The target is mouse eukaryotic translation initiation factor 4E.

Target sequence: ATVEPETTPTTNPPPAEEEKTESNQEVANPEHYIKHPLQNRWALWFFKNDKSKTWQANLRLISKFDTVEDFWALYNHIQLSSNLMPGCDYSLFKDGIEPMWEDEKNKRGGRWLITLNKQQRRSDLDRFWLETLLCLIGESFDDYSDDVCGAVVNVRAKGDKIAIWTTECENRDAVTHIGRVYKERLGLPPKIVIGYQSHADTATKSGSTTKNRFVV

Starting minibinder sequence: SDLTKAEKRALLQKAARKLLDKLAKGKTEAERTEAMKSYLKFILRMKPTEEEFKELFKIIEEYTKDPQNHRWFIRALLYAWLELQEEAQ

Modelled complex:
């Protein structure tokens, strides 16, 4: 068998088609086991900036899933955020919520924003994004997880961003609980402050800093 | 170094009973979640067959009937897979 470097992603040829006989000694692989339902069904979207197209035309649904095992099968198959071209996004949203602030579930909401510098693309981007995904699908904000809409990672030349979106920016208890738990899950030290911005405020600010409705 | 089917099943059953004891004694959500994650990593490292896996989940089925326990189980399973995949790298 040919050995390939483990640091370089490769495109493998399709496996040979054959009828497989299951054995009593099957290896552990999430695709081969009984699936465990998640609380919600989730949709993963991809955005690639093509200036010849509208924003909506650049947005593509990749897949939906509602089990632990289907999540891992999907995640293990797609490119890491750090390997995307600048201008690309991934978005994970509850089924039925589109990844745009104009969606009925998003328009009165906002986001907890994590801003990364260029060095953090290598050290933090992928682990923060995966942790964000796990917070969402694992319902890590308990009863306040119902306020979560989704999350977005923006890969940008000037610095990457990750955000959790919530449905109602005036739900102070929900927003602040989500922010505290999220900050802790990312392992951010207490001295680092993250901010929550309403989508409406973000949409009206041209070239100026959007103010934070909350900080943690 | 290879275990018989009976020896493997006995180890998996013993681990499941030990987990149930730790869940009953756990004082916090964090302690119970960590116990579940550790158990799931152990059984998955043994590369159980689908039948063995079903038997193990049946043993903890009573625990996961509680919706809050089920949420903790799902979180633990997510992280167990993550950690196993990272260890394989």
């Amino acid at each position: 068998a040919t050995v390939e470097p483990e640091t370089t992603p490769t495109t493998n040829p399709p496996p040979a088609e054959e009828e497989k006989t299951e054995s009593n000694q099957e290896v552990a692989n999430p695709e081969h086991y009984i699936k465990h339902p998640l609380q919600n069904r989730w949709a993963l979207w991809f955005f690639k900036n093509d200036k010849s197209k509208t924003w909506q035309a650049n947005l593509r649904l990749i897949s939906k899933f509602d089990t632990v095992e289907d999540f891992w099968a999907l995640y293990n198959h797609i490119q890491l955020s750090s390997n995307l071209m600048p201008g690309c996004d991934y978005s994970l949203f509850k089924d039925g919520i589109e990844p745009m602030w104009e969606d009925e579930k998003n328009k009165r909401g906002g986001r907890w924003l994590i801003t990364l510098n260029k060095q953090q693309r290598r050290s933090d981007l992928d682990r923060f994004w995966l942790e964000t995904l796990l917070c969402l699908i694992g319902e890590s904000f308990d009863d306040y997880s119902d306020d979560v809409c989704g999350a977005v990672v923006n890969v940008r030349a000037k610095g990457d961003k990750i955000a959790i979106w919530t449905t109602e920016c005036e739900n102070r208890d929900a927003v602040t609980h989500i922010g505290r738990v999220y900050k802790e899950r990312l392992g951010l030290p207490p001295k680092i402050v993250i901010g929550y911005q309403s989508h409406a405020d973000t949409a009206t600010k041209s070239g100026s800093t959007t103010k934070n409705r909350f900080v943690v | 170094s290879d275990l018989t089917k009976a020896e493997k099943r006995a180890l998996l059953q013993k681990a499941a009973r030990k987990l149930l004891d730790k869940l009953a004694k756990g004082k916090t959500e964090a302690e119970r979640t960590e116990a579940m994650k550790s158990y799931l990593k152990f059984i998955l490292r043994m590369k159980p067959t689908e039948e063995e896996f079903k038997e193990l989940f049946k043993i903890i089925e009573e625990y996961t009937k509680d919706p809050q326990n089920h949420r903790w189980f799902i979180r633990a399973l997510l992280y167990a897979w993550l950690e196993l995949q990272e260890e394989a790298q």

All structures and outcomes here are computed, so each verdict reflects a predicted interface and not a measured affinity.

## Candidate 1: position 57

With p.Phe57Asp in binder helix 3, the modelled interface improves. Phe57 rests against target His36, whereas the aspartate lies against target Ile34. Elsewhere, binder His70 gains a hydrogen bond to the backbone of target Pro37, and binder Glu29 no longer sits near the like-charged target Asp142. Removing the ring may let the binder settle more comfortably as a whole. This candidate becomes the baseline, the design on which further substitutions are made and judged.

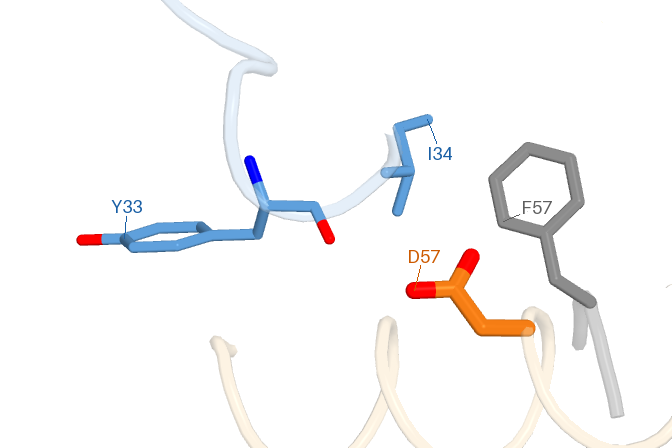
Close-up of p.Phe57Asp by target Tyr33 and Ile34, with the earlier binder laid onto the new pose, the old side chain gray, the new one orange and target residues blue. Throughout, dashed lines are the polar contacts of just the one model drawn; a bond that most other predictions lack is treated as absent in the text.

## Candidate 2: positions 44, 70 and 75

The combination of p.Leu44Asn, p.His70Asn and p.Arg75Ser ranks far lower than the baseline. In binder helix 4, Arg75 hydrogen-bonds to the backbone of target Gly138 and Glu139 and forms a salt bridge with Asp142; serine only grazes that region. Asn70 likewise gives up the bond to target Pro37. New bonds from Asn44 to the target backbone at Gln25 and Glu26 apparently fail to compensate, though no single substitution can be blamed.

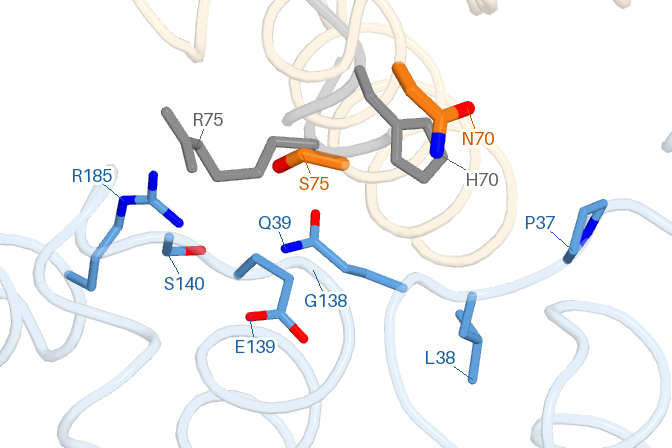
The p.Arg75Ser and p.His70Asn sites, with target residues including Pro37, Gln39, Gly138 and Ser140.

## Candidate 3: positions 74, 78 and 81

When p.Ile74His, p.Leu78Trp and p.Trp81Ser enter helix 4 together, predicted affinity is far lower. All three original side chains touch target Val68, and Leu78 also nestles among target Trp72, Leu134 and Ile137. The altered binder cannot be placed reliably, so its contacts are unknown. Crowding the centre of this nonpolar patch while making its flanks polar is a plausible cause.

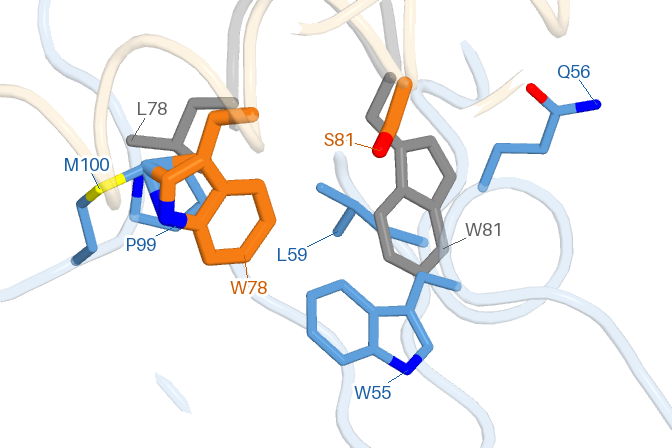
View of p.Leu78Trp and p.Trp81Ser with target Trp55, Gln56, Leu59, Pro99 and Met100, the earlier binder superposed on the new pose.

## Candidate 4: position 75

On its own, p.Arg75Asn makes the modelled interface deteriorate. Asparagine keeps the hydrogen bond to the backbone of target Gly138 and adds one to Ser140, but loses arginine's links to Glu139 and Asp142. Binder Arg71 also parts from Asp142. Hydrogen bonding alone seems insufficient beside this acidic target loop, which suits a long, positively charged side chain.

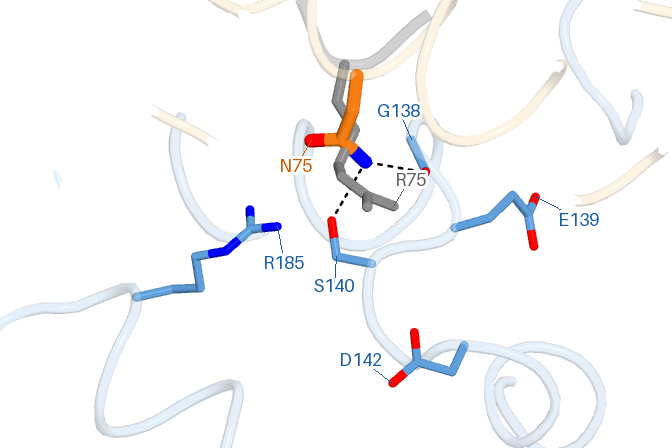
The p.Arg75Asn substitution among target Gly138, Glu139, Ser140, Asp142 and Arg185.

## Candidate 5: positions 44, 73 and 79

A candidate carrying p.Leu44His, p.Phe73Asn and p.Tyr79Ala ranks far lower. In the baseline, Phe73 leans on target His36, while Tyr79 lies against target Glu131 and Leu134 and hydrogen-bonds to Glu131 and Arg185. Neither replacement holds a lasting contact, and position 44 has none before or after. The loss of the two helix 4 rings is the likeliest explanation, although their shares cannot be separated.

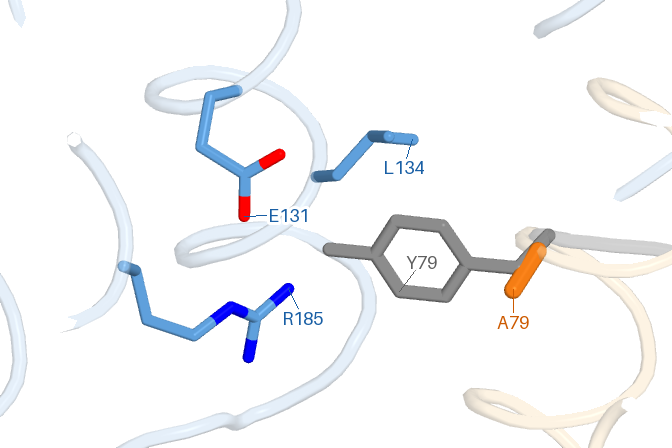
Target Glu131, Leu134 and Arg185 around the site of p.Tyr79Ala.

## Candidate 6: position 70

Predicted affinity is essentially unchanged by p.His70Lys, and the baseline keeps its histidine. His70 bonds to the backbone of target Pro37 and touches Leu38 and Gln39; lysine bonds to the backbone of Leu38 instead. An exposed loop backbone offers neighbouring acceptors, which may explain why one hydrogen-bond donor can stand in for another.

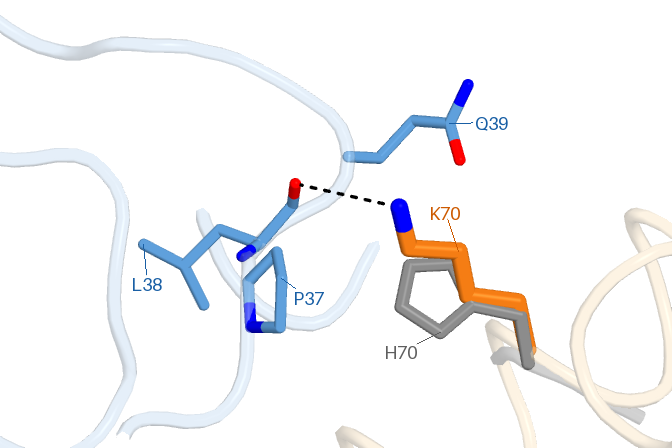
Close-up of p.His70Lys beside target Pro37, Leu38 and Gln39.

## Candidate 7: positions 54, 67 and 81

Together, p.Lys54Glu, p.Pro67Lys and p.Trp81Ile rank slightly higher, and all three pass into the baseline. Unlike the proline, Lys67 reaches target Gln39, lying against it and bonding to it through the binder backbone. Ile81 retains tryptophan's contact with target Trp72 but not those with Val68 and Glu69, and position 54 has no stable partner in either form. The credit cannot be assigned, but a large ring at position 81 appears dispensable in this setting.

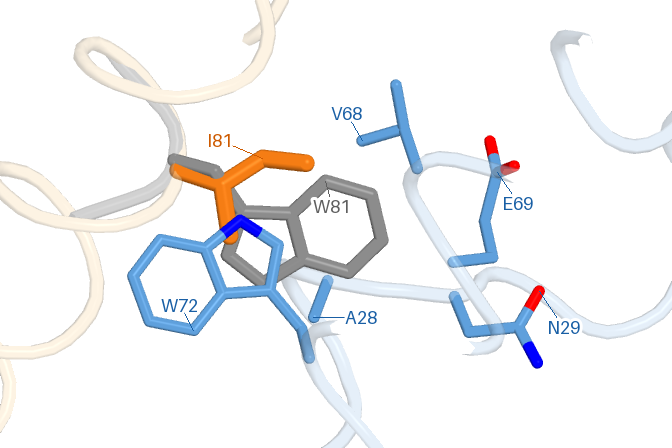
The p.Trp81Ile site with target Ala28, Asn29, Val68, Glu69 and Trp72.

## Candidate 8: positions 53, 78 and 79

After p.Phe53Trp, p.Leu78Met and p.Tyr79Ile, the modelled interface deteriorates. The ring at position 53 moves from target Tyr33 to Pro30 and His32. Met78 preserves most of leucine's contacts but no longer packs against target Trp72, and Ile79 loses tyrosine's hold on target Glu131 and Leu134. As in candidate 5, the result is consistent with a need for Tyr79 without isolating it.

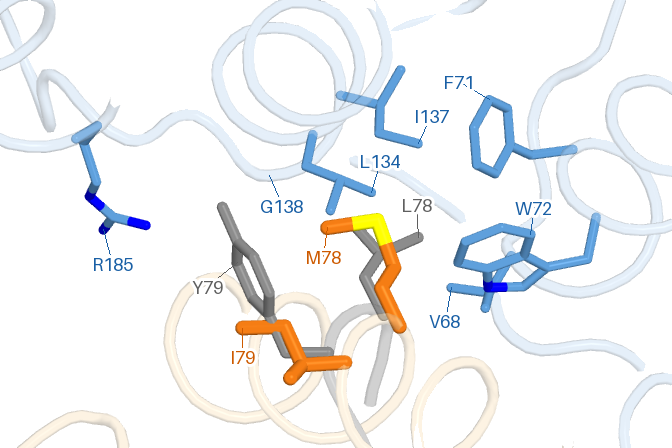
View of p.Leu78Met and p.Tyr79Ile with target residues including Val68, Trp72, Leu134 and Ile137.

## Candidate 9: position 53

The conservative p.Phe53Tyr ranks about level with the baseline and is not retained. Either ring rests on target Tyr33, and the added hydroxyl finds no hydrogen-bond partner on the target. The aromatic surface that the two residues share probably accounts for their similar behaviour.

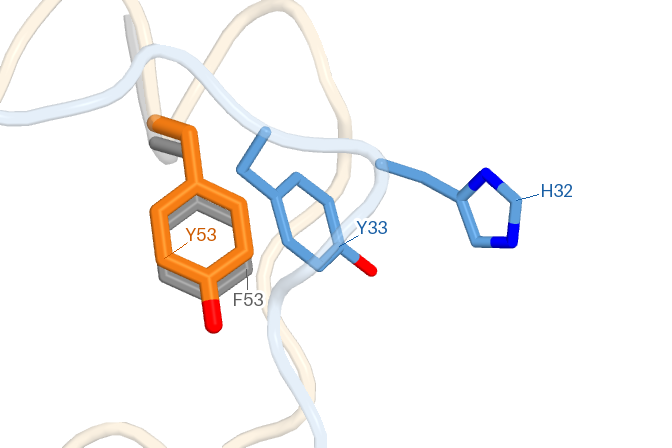
Target His32 and Tyr33 next to p.Phe53Tyr.

## Candidate 10: positions 74, 75 and 77

With p.Ile74Ser, p.Arg75Ser and p.Leu77His, predicted affinity is probably lower, and the baseline stands. Ser74 trades isoleucine's packing against target Leu38, Val68 and Gly138 for a hydrogen bond to the Pro37 backbone. Ser75 still touches target Gly138 but lacks arginine's hydrogen bonds and salt bridge. His77 keeps leucine's partners, target His36 and Val68, so any penalty more plausibly comes from the serines.

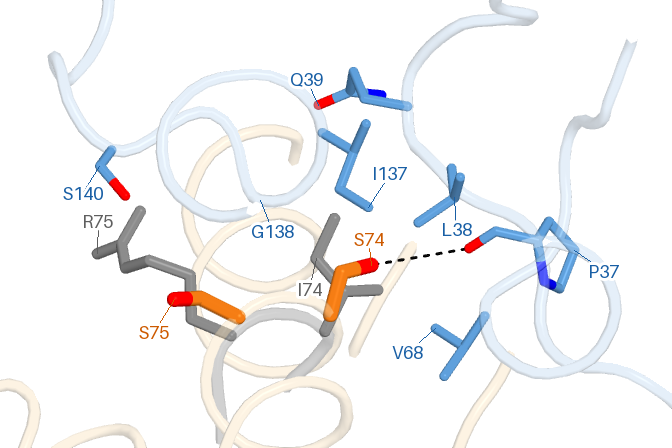
The p.Ile74Ser and p.Arg75Ser sites, with target residues including Pro37, Leu38, Val68 and Gly138.

## Candidate 11: position 57

Introducing p.Asp57Ile improves the modelled interface slightly and sets a new baseline. Aspartate touches only target Ile34, whereas isoleucine spans Ile34 and His36. Nearby, binder Phe53 picks up His36 and binder Glu54 picks up Ile34. A branched aliphatic side chain seems to fit this loop well. Hydrophobicity alone is an unlikely reason, since phenylalanine ranks below aspartate in candidate 1; size and shape probably matter too.

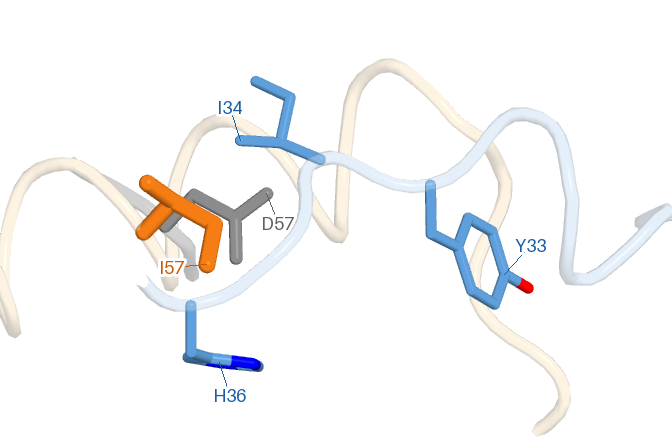
Close-up of p.Asp57Ile with target Tyr33, Ile34 and His36.

## Candidate 12: position 54

One helical turn away, p.Glu54Ile leaves predicted affinity about the same, so Glu54 stays. Isoleucine keeps the contact with target Ile34 and adds Tyr33. At the same time, binder Pro48 loses its backbone hydrogen bond to Tyr33, and binder Glu50 separates from target His32. The gains and losses may simply cancel.

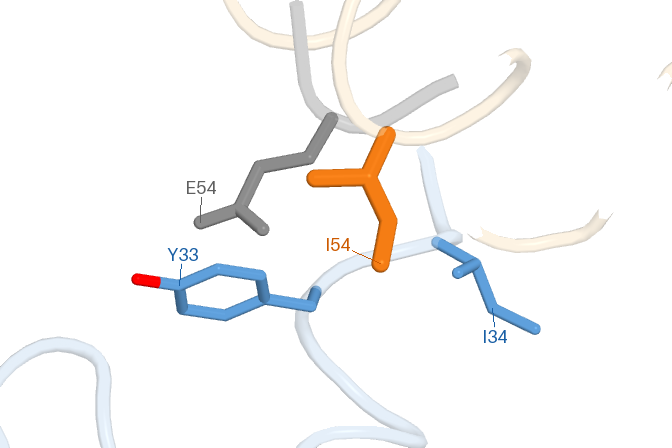
The p.Glu54Ile substitution beside target Tyr33 and Ile34.

## Candidate 13: positions 53, 57 and 70

Combining p.Phe53Trp, p.Ile57Asn and p.His70Trp gives a candidate that ranks lower. Binder positions 53 and 57 both lose touch with target His36. Trp70 spreads over target Leu38, Gln39 and Glu139 but lacks histidine's hydrogen bond to the Pro37 backbone. The binder also shifts on the target, perhaps to accommodate the bulkier rings, so the cause cannot be narrowed to one site.

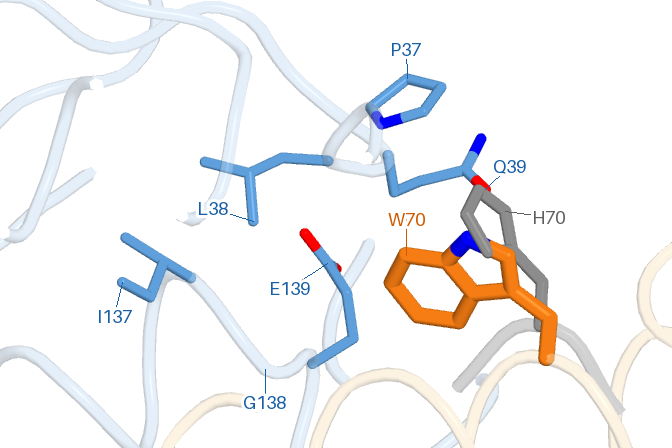
View of p.His70Trp with target Pro37 to Gln39 and Ile137 to Glu139.

## Candidate 14: position 53

When p.Phe53Tyr is made with Ile57 in place, the modelled interface again holds steady, and Phe53 is kept. This time tyrosine hydrogen-bonds to the backbone of target Ile34, staying on Tyr33 while exchanging contact with His36 for Ile34. Binder Pro48 loses its own bond to Tyr33. A new hydrogen bond need not bring a net gain when others disappear.

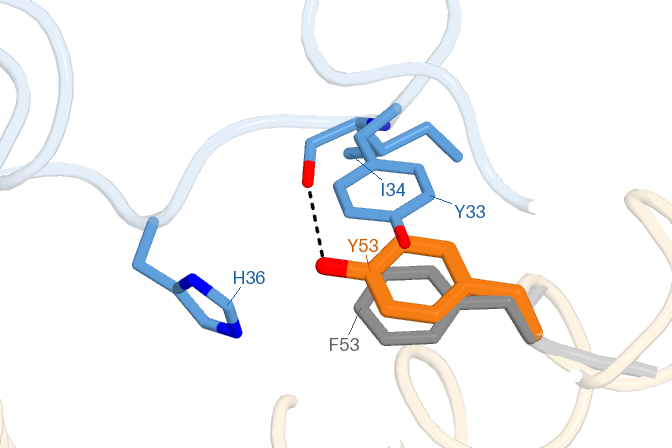
Target Tyr33, Ile34 and His36 around p.Phe53Tyr, with the earlier binder overlaid on the new pose.

## Candidate 15: positions 53, 75 and 85

For p.Phe53Val, p.Arg75Asn and p.Gln85Phe together, predicted affinity is much lower. Val53 reaches target Tyr33 but not His36, and Asn75 again forfeits target Glu139 and Asp142. Phe85 only brushes target Asn76, to which glutamine hydrogen-bonds. Candidate 4 suggests that the arginine accounts for part of the drop; the other substitutions may add to it, though the baselines differ.

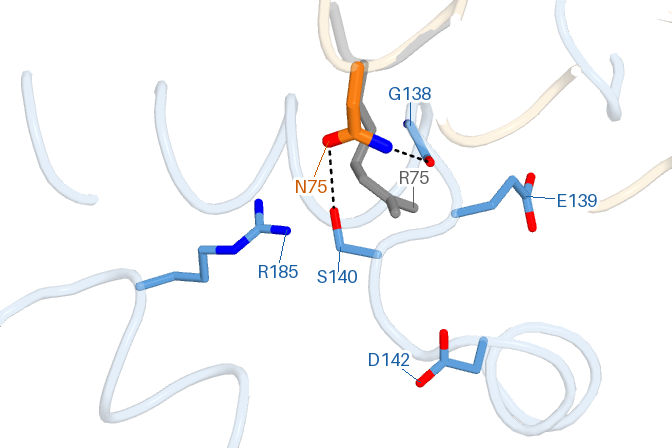
Close-up of p.Arg75Asn with target Gly138 to Ser140, Asp142 and Arg185.

## Candidate 16: position 68

The single substitution p.Gln68Tyr makes the modelled interface deteriorate sharply. Gln68, early in helix 4, hydrogen-bonds to target Asp142, whereas tyrosine finds no lasting partner. The binder changes position, and its distant Pro48 and Glu50 lose their bonds to target Tyr33 and His32. The glutamine may help set the binder's alignment in a way that a rigid ring cannot.

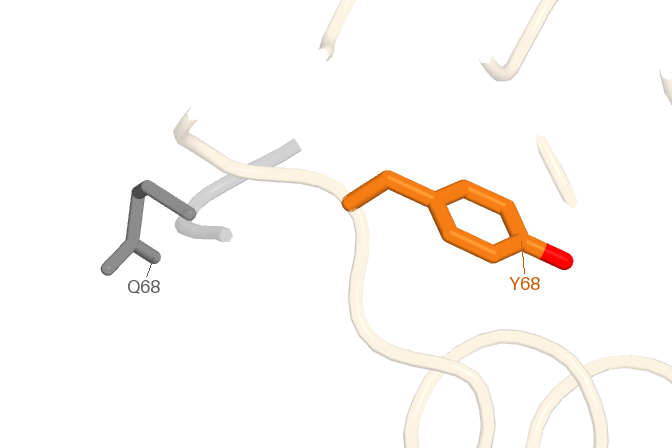
The p.Gln68Tyr site, with the earlier binder superposed on the new pose and no target residue near enough to draw.

## Candidate 17: position 67

At the adjacent position, p.Lys67Asn ranks far below the baseline. Lys67 lies against target Gln39, bonds to it through the binder backbone and, in this baseline, forms a salt bridge with target Asp146. The shorter, neutral asparagine maintains none of these, and the binder is displaced. Lysine's reach and charge probably help secure this end of the helix.

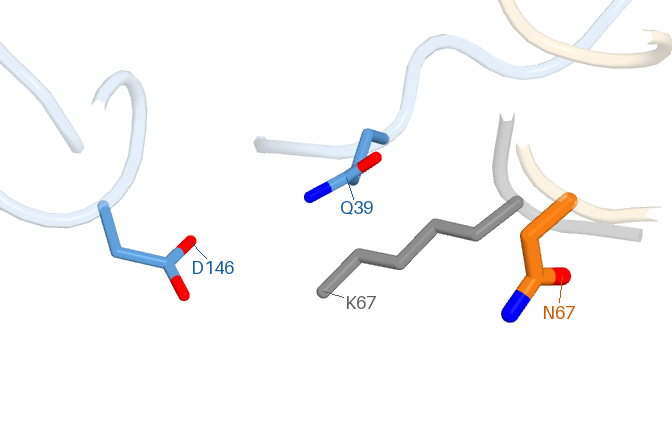
Target Gln39 and Asp146 at the site of p.Lys67Asn.

## Candidate 18: position 50

With p.Glu50Gln in helix 3, predicted affinity hardly moves, and the baseline is unchanged. Glutamate touches target His32 and hydrogen-bonds to it; glutamine stays against the same residue and bonds to its backbone. The negative charge therefore seems unnecessary here.

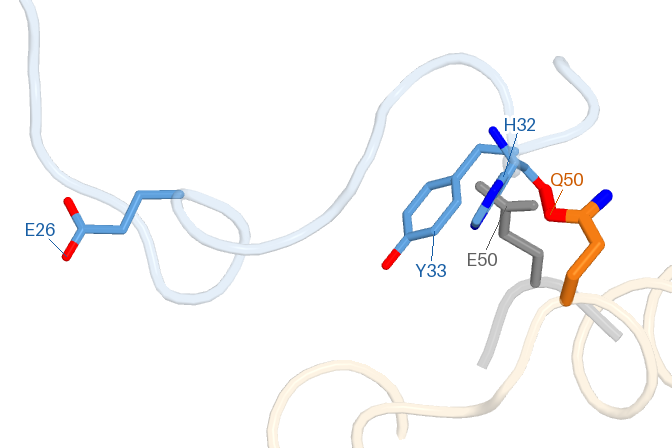
Close-up of p.Glu50Gln with target Glu26, His32 and Tyr33.

## The resulting design

The best design overall is candidate 11, which ranks far higher than the start and has a confidently predicted interface. It differs from the start by p.Lys54Glu, p.Phe57Ile, p.Pro67Lys and p.Trp81Ile.

Final sequence: SDLTKAEKRALLQKAARKLLDKLAKGKTEAERTEAMKSYLKFILRMKPTEEEFEELIKIIEEYTKDKQNHRWFIRALLYAILELQEEAQ

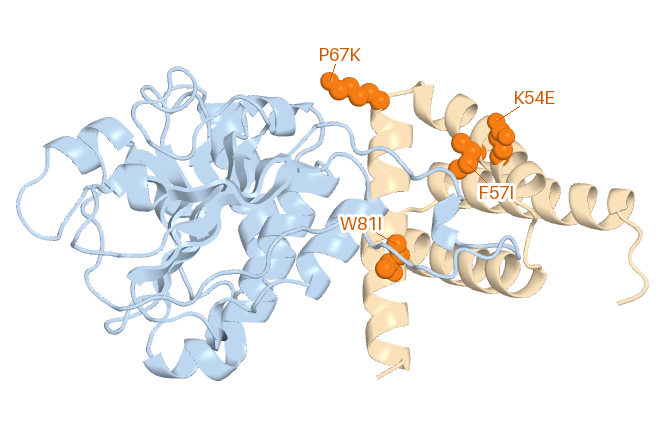
The whole final complex, with the target pale blue, the binder pale orange and side chains that differ from the start as orange spheres.

The predictions favor a binder whose helix 4 presents a nonpolar face to the target. Binder Leu77, Leu78, Ile81 and Leu82 cover the patch formed by target Val68, Trp72, Leu130, Leu134 and Ile137, while binder Phe73 and Ile74 meet target His36 and Leu38. At the rim, binder Tyr79 hydrogen-bonds to target Glu131 and Arg185, and binder Gln85 to target Asn76. Support for these positions comes from contacts and combined substitutions, so their individual weights are uncertain.

Single substitutions speak more directly for the polar end of that helix. The predictions favor long cationic side chains at binder positions 67 and 75, facing target Asp146 and Asp142, and glutamine at 68, also facing Asp142. Position 70 accepts histidine or lysine as a donor to the target backbone. On binder helix 3, isoleucine is preferred at 57, while 53 takes phenylalanine or tyrosine, 54 glutamate or isoleucine, and 50 glutamate or glutamine.

The changes to avoid, according to the predictions, are short neutral residues at binder positions 67 and 75, tyrosine at 68, and combinations that remove Tyr79 or put polar and oversized side chains into the nonpolar face of helix 4.